User: An arginine on one helix of this MarR family DNA-binding transcriptional regulator reaches toward the heavy chain of an antibody Fv. What holds the pair together?

Target: MELHDCMNFLLSVSQNKVFKHFSKLLQEYKLTPAQYGVLNCLWQDGALSPKQIGALLHLEAPTVSGILDRMQKADLIERSIDENSRRNVWVIPTEKANAMKDPIEKVTQQLNTVVLKDLADDETLVLKKALTTIITSDFHEDV

Starting design: VH: QVQLVQSGAEVKKPGSSVKVSCKASGGTYIIYGISWVRQAPGQGLEWMGGIDLLDGKTNYAQKFQGRVTITADESSAYMELSSLRSEDTAVYYCATEDGRYGLEYFAYWGQGTLVTVSS VL: DIQMTQSPSTLSASVGDRVTITCRASQNINDNLAWYQQKPGKAPNLLIYKASILQTGVPSRFSGSGSGTEFTLTISSLQPDDLATYYCQQYYDNYTFGQGTKVEVK

Modelled complex:
Amino acid sequence: MELHDCMNFLLSVSQNKVFKHFSKLLQEYKLTPAQYGVLNCLWQDGALSPKQIGALLHLEAPTVSGILDRMQKADLIERSIDENSRRNVWVIPTEKANAMKDPIEKVTQQLNTVVLKDLADDETLVLKKALTTIITSDFHEDV
Amino acid sequence: QVQLVQSGAEVKKPGSSVKVSCKASGGTYIIYGISWVRQAPGQGLEWMGGIDLLDGKTNYAQKFQGRVTITADESSAYMELSSLRSEDTAVYYCATEDGRYGLEYFAYWGQGTLVTVSS
Amino acid sequence: DIQMTQSPSTLSASVGDRVTITCRASQNINDNLAWYQQKPGKAPNLLIYKASILQTGVPSRFSGSGSGTEFTLTISSLQPDDLATYYCQQYYDNYTFGQGTKVEVK
Repeated sequence: MELHDCMNFLLSVSQNKVFKHFSKLLQEYKLTPAQYGVLNCLWQDGALSPKQIGALLHLEAPTVSGILDRMQKADLIERSIDENSRRNVWVIPTEKANAMKDPIEKVTQQLNTVVLKDLADDETLVLKKALTTIITSDFHEDV
Repeated sequence: QVQLVQSGAEVKKPGSSVKVSCKASGGTYIIYGISWVRQAPGQGLEWMGGIDLLDGKTNYAQKFQGRVTITADESSAYMELSSLRSEDTAVYYCATEDGRYGLEYFAYWGQGTLVTVSS
Repeated sequence: DIQMTQSPSTLSASVGDRVTITCRASQNINDNLAWYQQKPGKAPNLLIYKASILQTGVPSRFSGSGSGTEFTLTISSLQPDDLATYYCQQYYDNYTFGQGTKVEVK
């Protein structure tokens, strides 16, 4: 198998390239791609628990906790404790974060325009479907 | 992997200043923060301060407030320590957070820079 | 500043021994604690973050536990390669290191 036919190689190089470009676009807003992911979840779904955020982003609990800690220090989110004796932690975006919502939507449209510029519309649809299938697939070996 | 490469060893006189550089290269992800940690001979690790590369904010340990200045440009971070004393003889490390998620523990360390302060 | 107090300062143990190092914070730091290993003449290496999560490539004989103010690093069966100085570090508010624990062979 040649290297450019290796799925791990194709995905790793593509992800690095997209990530670096997105990080540059987000720098004006002092936001990382991971922090964008959290905010997008909150803007779409409202208040969420750290566990729900982890499930949506496909991230482990320690990683989510670390991202949220940094976002709280940066005044991007707040955490509240549910006083109904359940000790639930709910995450909500701050006014600072909400002010970025519309500009960040434009940044993500810019990113997708650049990333997809050399693909036909049908190639884009197939690509998104294929990546989603891989994301939800169980890599369990059938032996 | 991210590599942190520091400037070479320095010998300084008391009362002068030293500026140590740290260049980040390689790795898959962008560096979001750089901290400076020193270690005097036979002693433990001591955090001096750091810079958040997203917003340019610096934080300094109370012990070094007023003597340390941390700056960064597109390719490097710098730590300047002024009014040097013999007690400032140490190895100075730069260290960075996890580059993928910007997590606050130090996943990558530079090789260290020996600064000797002697008359 | 949050003070971090390690004990013991020096620990002598034989290969195969279970080794325990403790770290106490002057205030609640949740689980925002890392452990580092440092060998002479080298930069520190990250072992554990979030009090208990092993960094990639760290042998499973290392484990961490604790939250709040009391934390423990354990080496279940000491190996010759584990002879080093160990530091805890809080990252709850800025950064503070413990004084270090030197692990020596008996």

Reply: That arginine, Arg70, forms salt bridges with Asp52 and Glu97 of the heavy chain (HC). HC CDR-H3 rests against target Leu59, Thr63, Gly66 and Ile67, while the light chain (LC) meets Pro62, Ser65, Asp69 and Lys73. Numbering is sequential along each chain. All structures and binding effects here are computed, and none of these antibodies has been made or tested.

User: HC Gly33 and LC Tyr49 have no steady target contact, and LC Asn32 hydrogen-bonds to Asp69. What does HC G33E + LC N32E + LC Y49W do?

Reply: It is predicted to strengthen binding, and becomes the best design so far. HC Glu33 grazes Arg70, LC Trp49 packs on Pro62, and LC Glu32 forms a salt bridge with Lys73, though it lies against the like-charged Asp69. Charge pairing and a larger ring may both help, but this mutant cannot separate them.

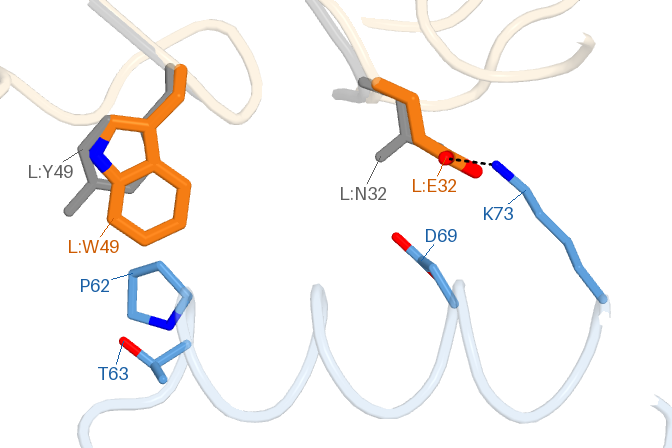
LC N32E and Y49W near target Pro62, Thr63, Asp69 and Lys73, with old side chains gray, new ones orange and target residues blue. Only one of the repeated predictions is pictured each time, with dashes for its possible hydrogen bonds; the text follows the consensus of the predictions, so the two can differ.

User: HC Ile30 now lies against target Phe19, Lys20 and Ser23, and the LC Tyr92 backbone hydrogen-bonds to Lys73. What about HC I30T + LC Y92F?

Reply: Predicted binding is about the same, so neither is kept. Thr30 trades packing on Phe19 and Lys20 for a hydrogen bond to Ser23, perhaps an even exchange. Phe92 retains the backbone bond.

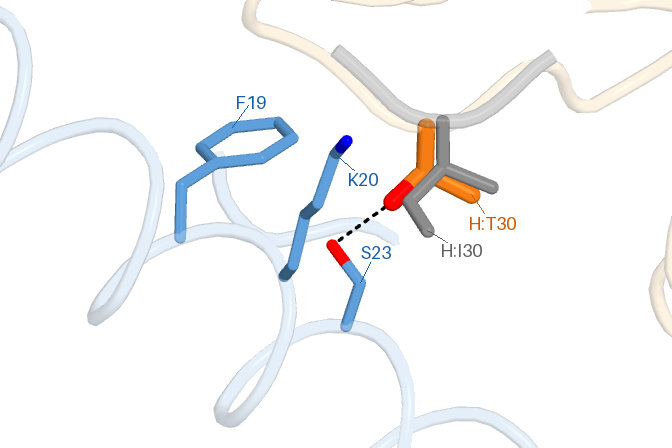
HC I30T beside target Phe19, Lys20 and Ser23.

User: And HC G27Q, at a CDR-H1 glycine that just brushes target Lys20?

Reply: This replacement is predicted to weaken binding greatly and is dropped. No reliable pose emerges, so contacts cannot explain it. The loop may need glycine's backbone freedom.

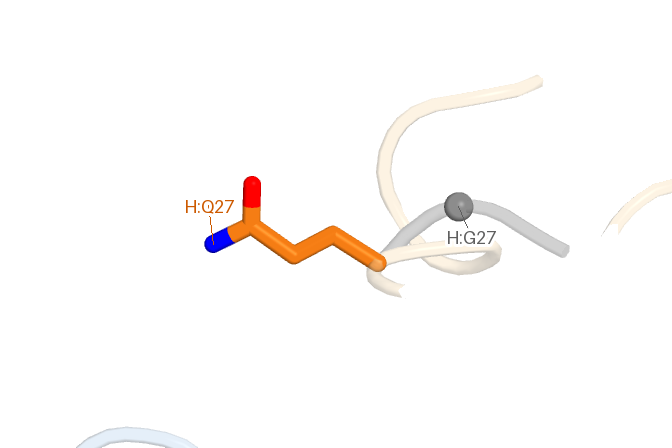
HC G27Q, with no target residue close enough to be drawn.

User: HC G27D + R100T + Y101V changes that glycine too. Arg100 skims target Phe19, and Tyr101 packs on Leu59, Thr63 and Ile67. How does it fare?

Reply: It is predicted to impair binding severely, leaving the placement uncertain, and is set aside. Losing Gly27 might suffice, though valine also offers that largely hydrophobic patch much less surface than tyrosine.

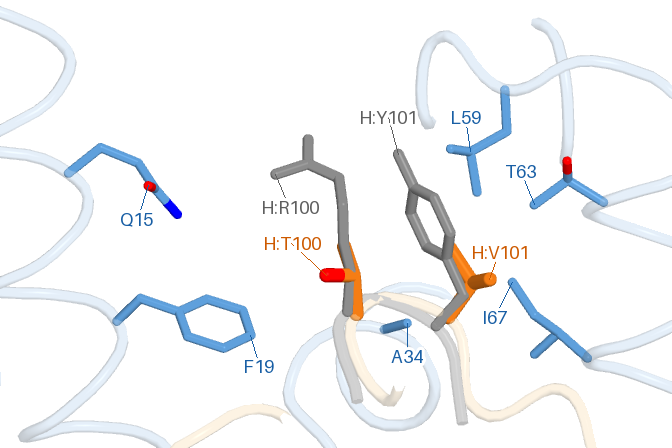
HC Y101V and R100T with target Gln15, Phe19, Ala34, Leu59, Thr63 and Ile67.

User: What of LC Y92S, where the backbone binds target Lys73?

Reply: Binding is predicted to stay much as it is, and Tyr92 remains. Serine makes the same backbone hydrogen bond, which suggests that the ring contributes little.

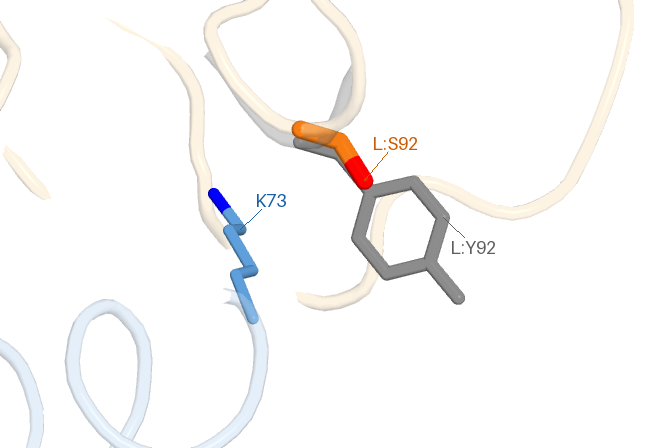
LC Y92S next to target Lys73.

User: HC Leu103 covers target Gly66 and Ile67, LC Glu32 pairs with Lys73 beside Asp69, and LC Trp49 sits on Pro62. What follows from HC L103V + LC E32L + LC W49Y?

Reply: The mutant is predicted to weaken binding sharply and is discarded. Its pose is too uncertain to read. Shorter reach toward Gly66, the missing charge and the smaller ring could each contribute.

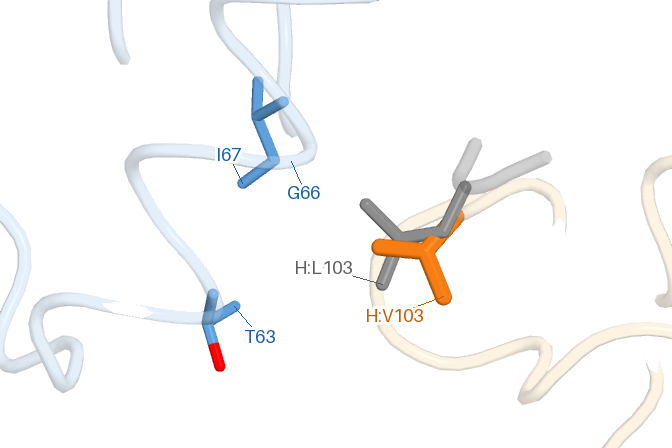
HC L103V by target Thr63, Gly66 and Ile67.

User: The HC Gly102 backbone hydrogen-bonds to Arg70, and LC Asp31 lies near the target's similarly charged Asp69. How about HC G102Q + LC D31G?

Reply: Together they are predicted to impair binding badly, and neither stays. There is no trustworthy model of the complex. Removing Asp31 should ease repulsion, but any benefit seems outweighed, and the cost cannot be assigned to either replacement.

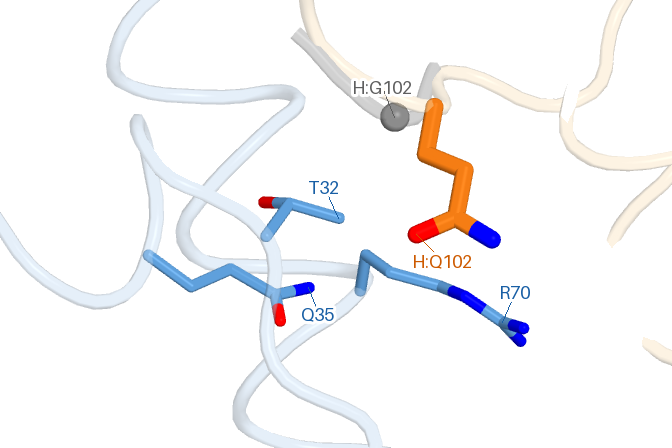
HC G102Q with target Thr32, Gln35 and Arg70.

User: What does LC W49Y do alone, at the framework position resting on target Pro62?

Reply: It is predicted to weaken binding, so tryptophan stays. Tyr49 makes only glancing contact with Pro62. Prolines pack well against aromatic faces, and the larger indole probably reaches this one better.

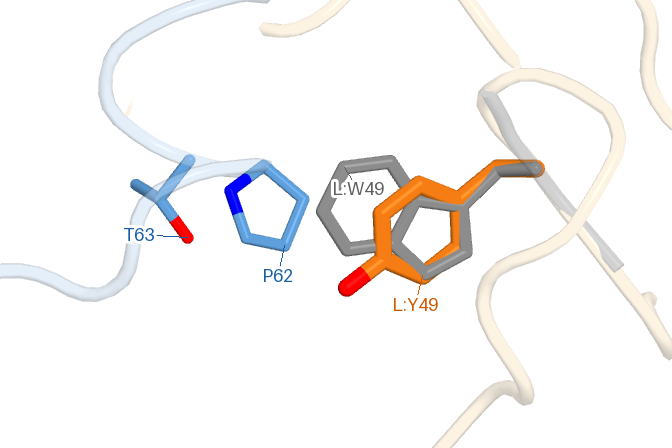
LC W49Y beside target Pro62 and Thr63.

User: HC Gly102 binds Arg70 through its backbone, HC Glu104 lies on Arg70 and salt-bridges Lys73, and LC Leu54 has no lasting contact. What happens with HC G102F + HC E104Y + LC L54R?

Reply: This combination is predicted to impair binding heavily and is not kept. Phe102 packs on Thr32 and Arg70 without the backbone bond. Tyr104 hydrogen-bonds to Arg70 and touches Lys73, but the salt bridge is gone, and LC Arg54 finds no steady partner. HC Leu54 also loses a backbone bond to Gln27. The lost polar contacts may outweigh the added packing.

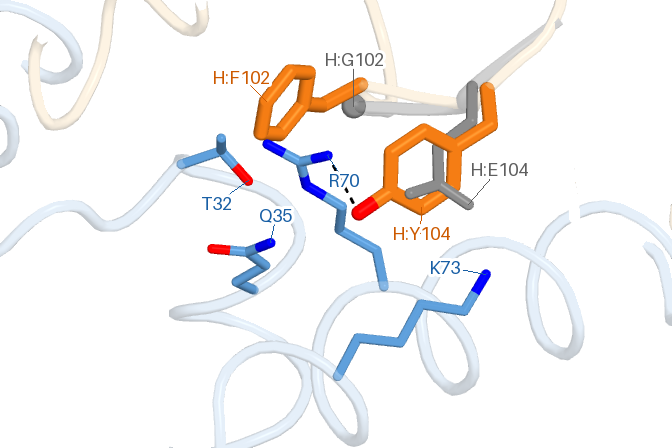
HC E104Y and G102F among target Thr32, Gln35, Arg70 and Lys73.

User: HC Arg100 hardly reaches target Phe19, while LC Ile53 packs on Pro62. What about HC R100F + LC I53V?

Reply: The pair is predicted to improve binding and becomes the best design so far. Phe100 packs on Phe19, and Val53 still meets Pro62. Contact between the aromatic rings is a plausible reason, although neither replacement is examined alone.

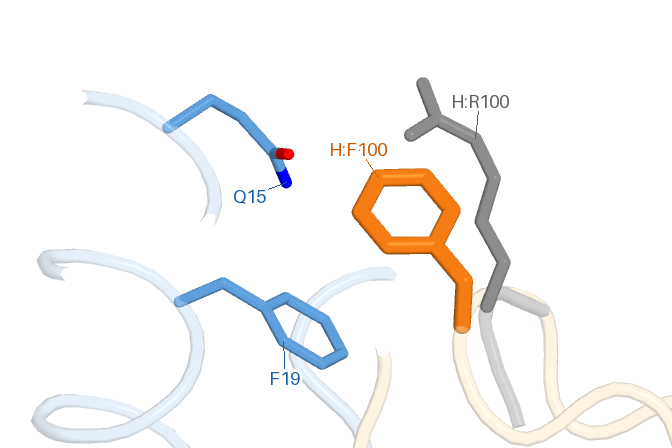
HC R100F near target Gln15 and Phe19.

User: And HC L54P + G99D? In this design Leu54 lightly touches target Gln27, as Gly99 does Phe19.

Reply: Predicted binding hardly changes, so both are left out. Pro54 settles closer against Gln27, while Asp99 still only brushes Phe19, a poor partner for a carboxylate.

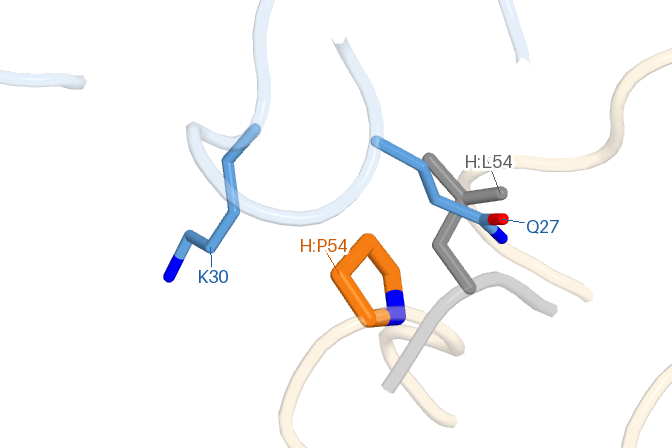
HC L54P with target Gln27 and Lys30.

User: HC Asp52 currently has no steady contact, HC Tyr101 spans target Leu59, Thr63 and Ile67, and LC Tyr92 has its backbone bond to Lys73. What does HC D52N + HC Y101I + LC Y92L do?

Reply: It is predicted to weaken binding substantially and is dropped. Ile101 keeps Thr63 and Ile67 but misses Leu59, Asn52 has no regular partner, and Leu92 preserves the backbone bond. Shorter reach at 101 would fit the valine mutant too, though removing a negative charge near Arg70 may also matter.

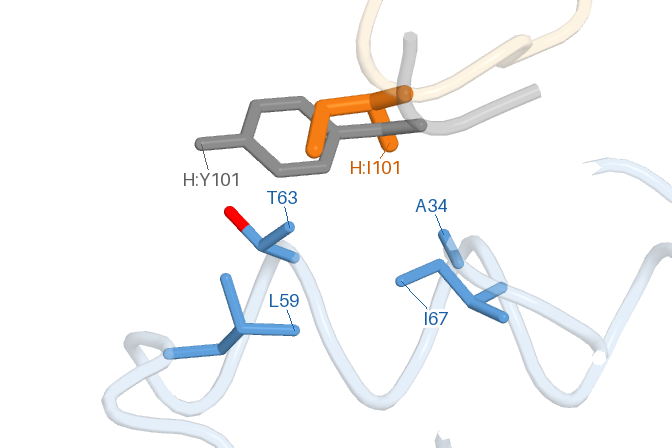
HC Y101I with target Ala34, Leu59, Thr63 and Ile67.

User: What about HC G102Y, at the glycine whose backbone binds Arg70?

Reply: Tyrosine is predicted to strengthen binding, giving a new best design so far. It packs on Thr32 and Arg70 while retaining the backbone bond. Elsewhere in the HC, Asp52 gains a salt bridge to Arg70 as Glu97 loses one, the Leu53 backbone binds Gln27, and Leu54 meets Thr32. The ring probably fills spare room without sacrificing the hydrogen bond. The glutamine and phenylalanine mutants carry other replacements, so they do not show that only tyrosine fits.

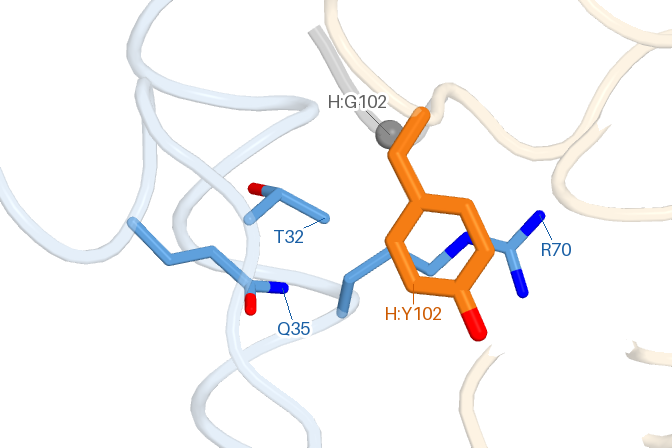
HC G102Y beside target Thr32, Gln35 and Arg70.

User: HC Glu104 lies on Arg70 and pairs with Lys73 near Asp69. LC Trp49 covers target Pro62 and Thr63, and LC Val53 touches Pro62. How does HC E104G + LC W49Y + LC V53I fare?

Reply: It is predicted to impair binding drastically, with no dependable pose, and is discarded. W49Y is unfavorable alone, and removing the Glu104 salt bridge probably adds to the loss.

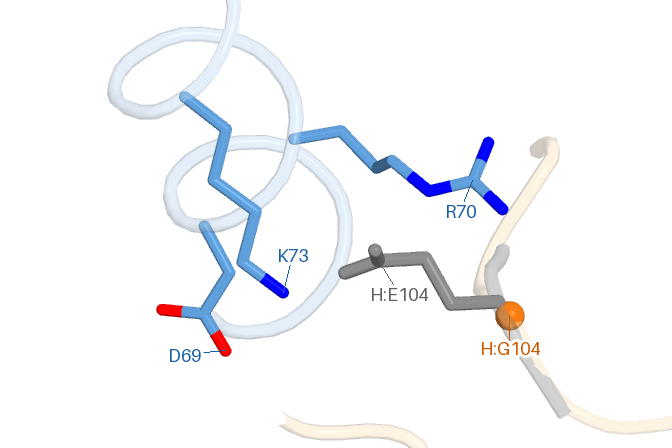
HC E104G near target Asp69, Arg70 and Lys73.

User: Which design is best overall?

Reply: The one carrying HC G33E + R100F + G102Y and LC N32E + Y49W + I53V. It is predicted to bind far more strongly than the start, with a confidently modelled interface.

Final design: VH: QVQLVQSGAEVKKPGSSVKVSCKASGGTYIIYEISWVRQAPGQGLEWMGGIDLLDGKTNYAQKFQGRVTITADESSAYMELSSLRSEDTAVYYCATEDGFYYLEYFAYWGQGTLVTVSS VL: DIQMTQSPSTLSASVGDRVTITCRASQNINDELAWYQQKPGKAPNLLIWKASVLQTGVPSRFSGSGSGTEFTLTISSLQPDDLATYYCQQYYDNYTFGQGTKVEVK

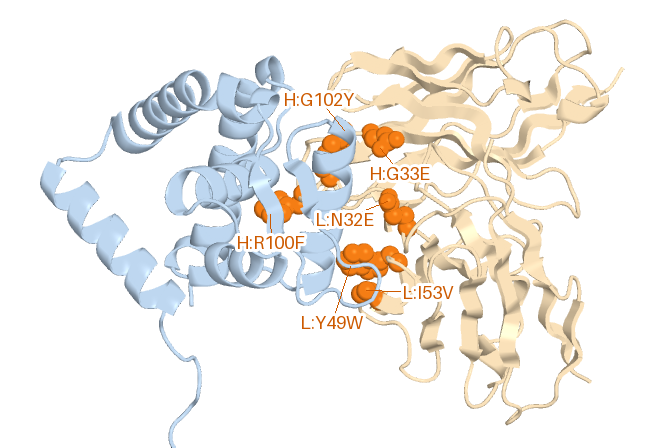
The whole final complex, with the target pale blue, the binder pale orange and side chains that differ from the start as orange spheres.

User: So what does this target want from a binder?

Reply: The predictions favor acidic side chains around its basic pair: HC Glu33 and Asp52 at Arg70, and HC Glu104 and LC Glu32 at Lys73. Nearby Asp69 pairs with LC Lys50, and its closeness to the binder's acids appears tolerable.

They also favor large rings: LC Trp49 on Pro62 and Thr63, HC Phe100 on Gln15 and Phe19, HC Tyr101 across Leu59, Thr63 and Ile67, and HC Tyr102 on Thr32 and Arg70. HC Leu103 supplies hydrophobic cover for Gly66 and Ile67. Single replacements support Trp49 and Tyr102, while the other choices rest on contacts and combined changes.

LC position 92 binds through its backbone and appears to accept varied side chains. The predictions argue against replacing HC Gly27 or shrinking LC Trp49 and, less directly, against shortening HC Tyr101 or Leu103 or removing the acids facing Lys73.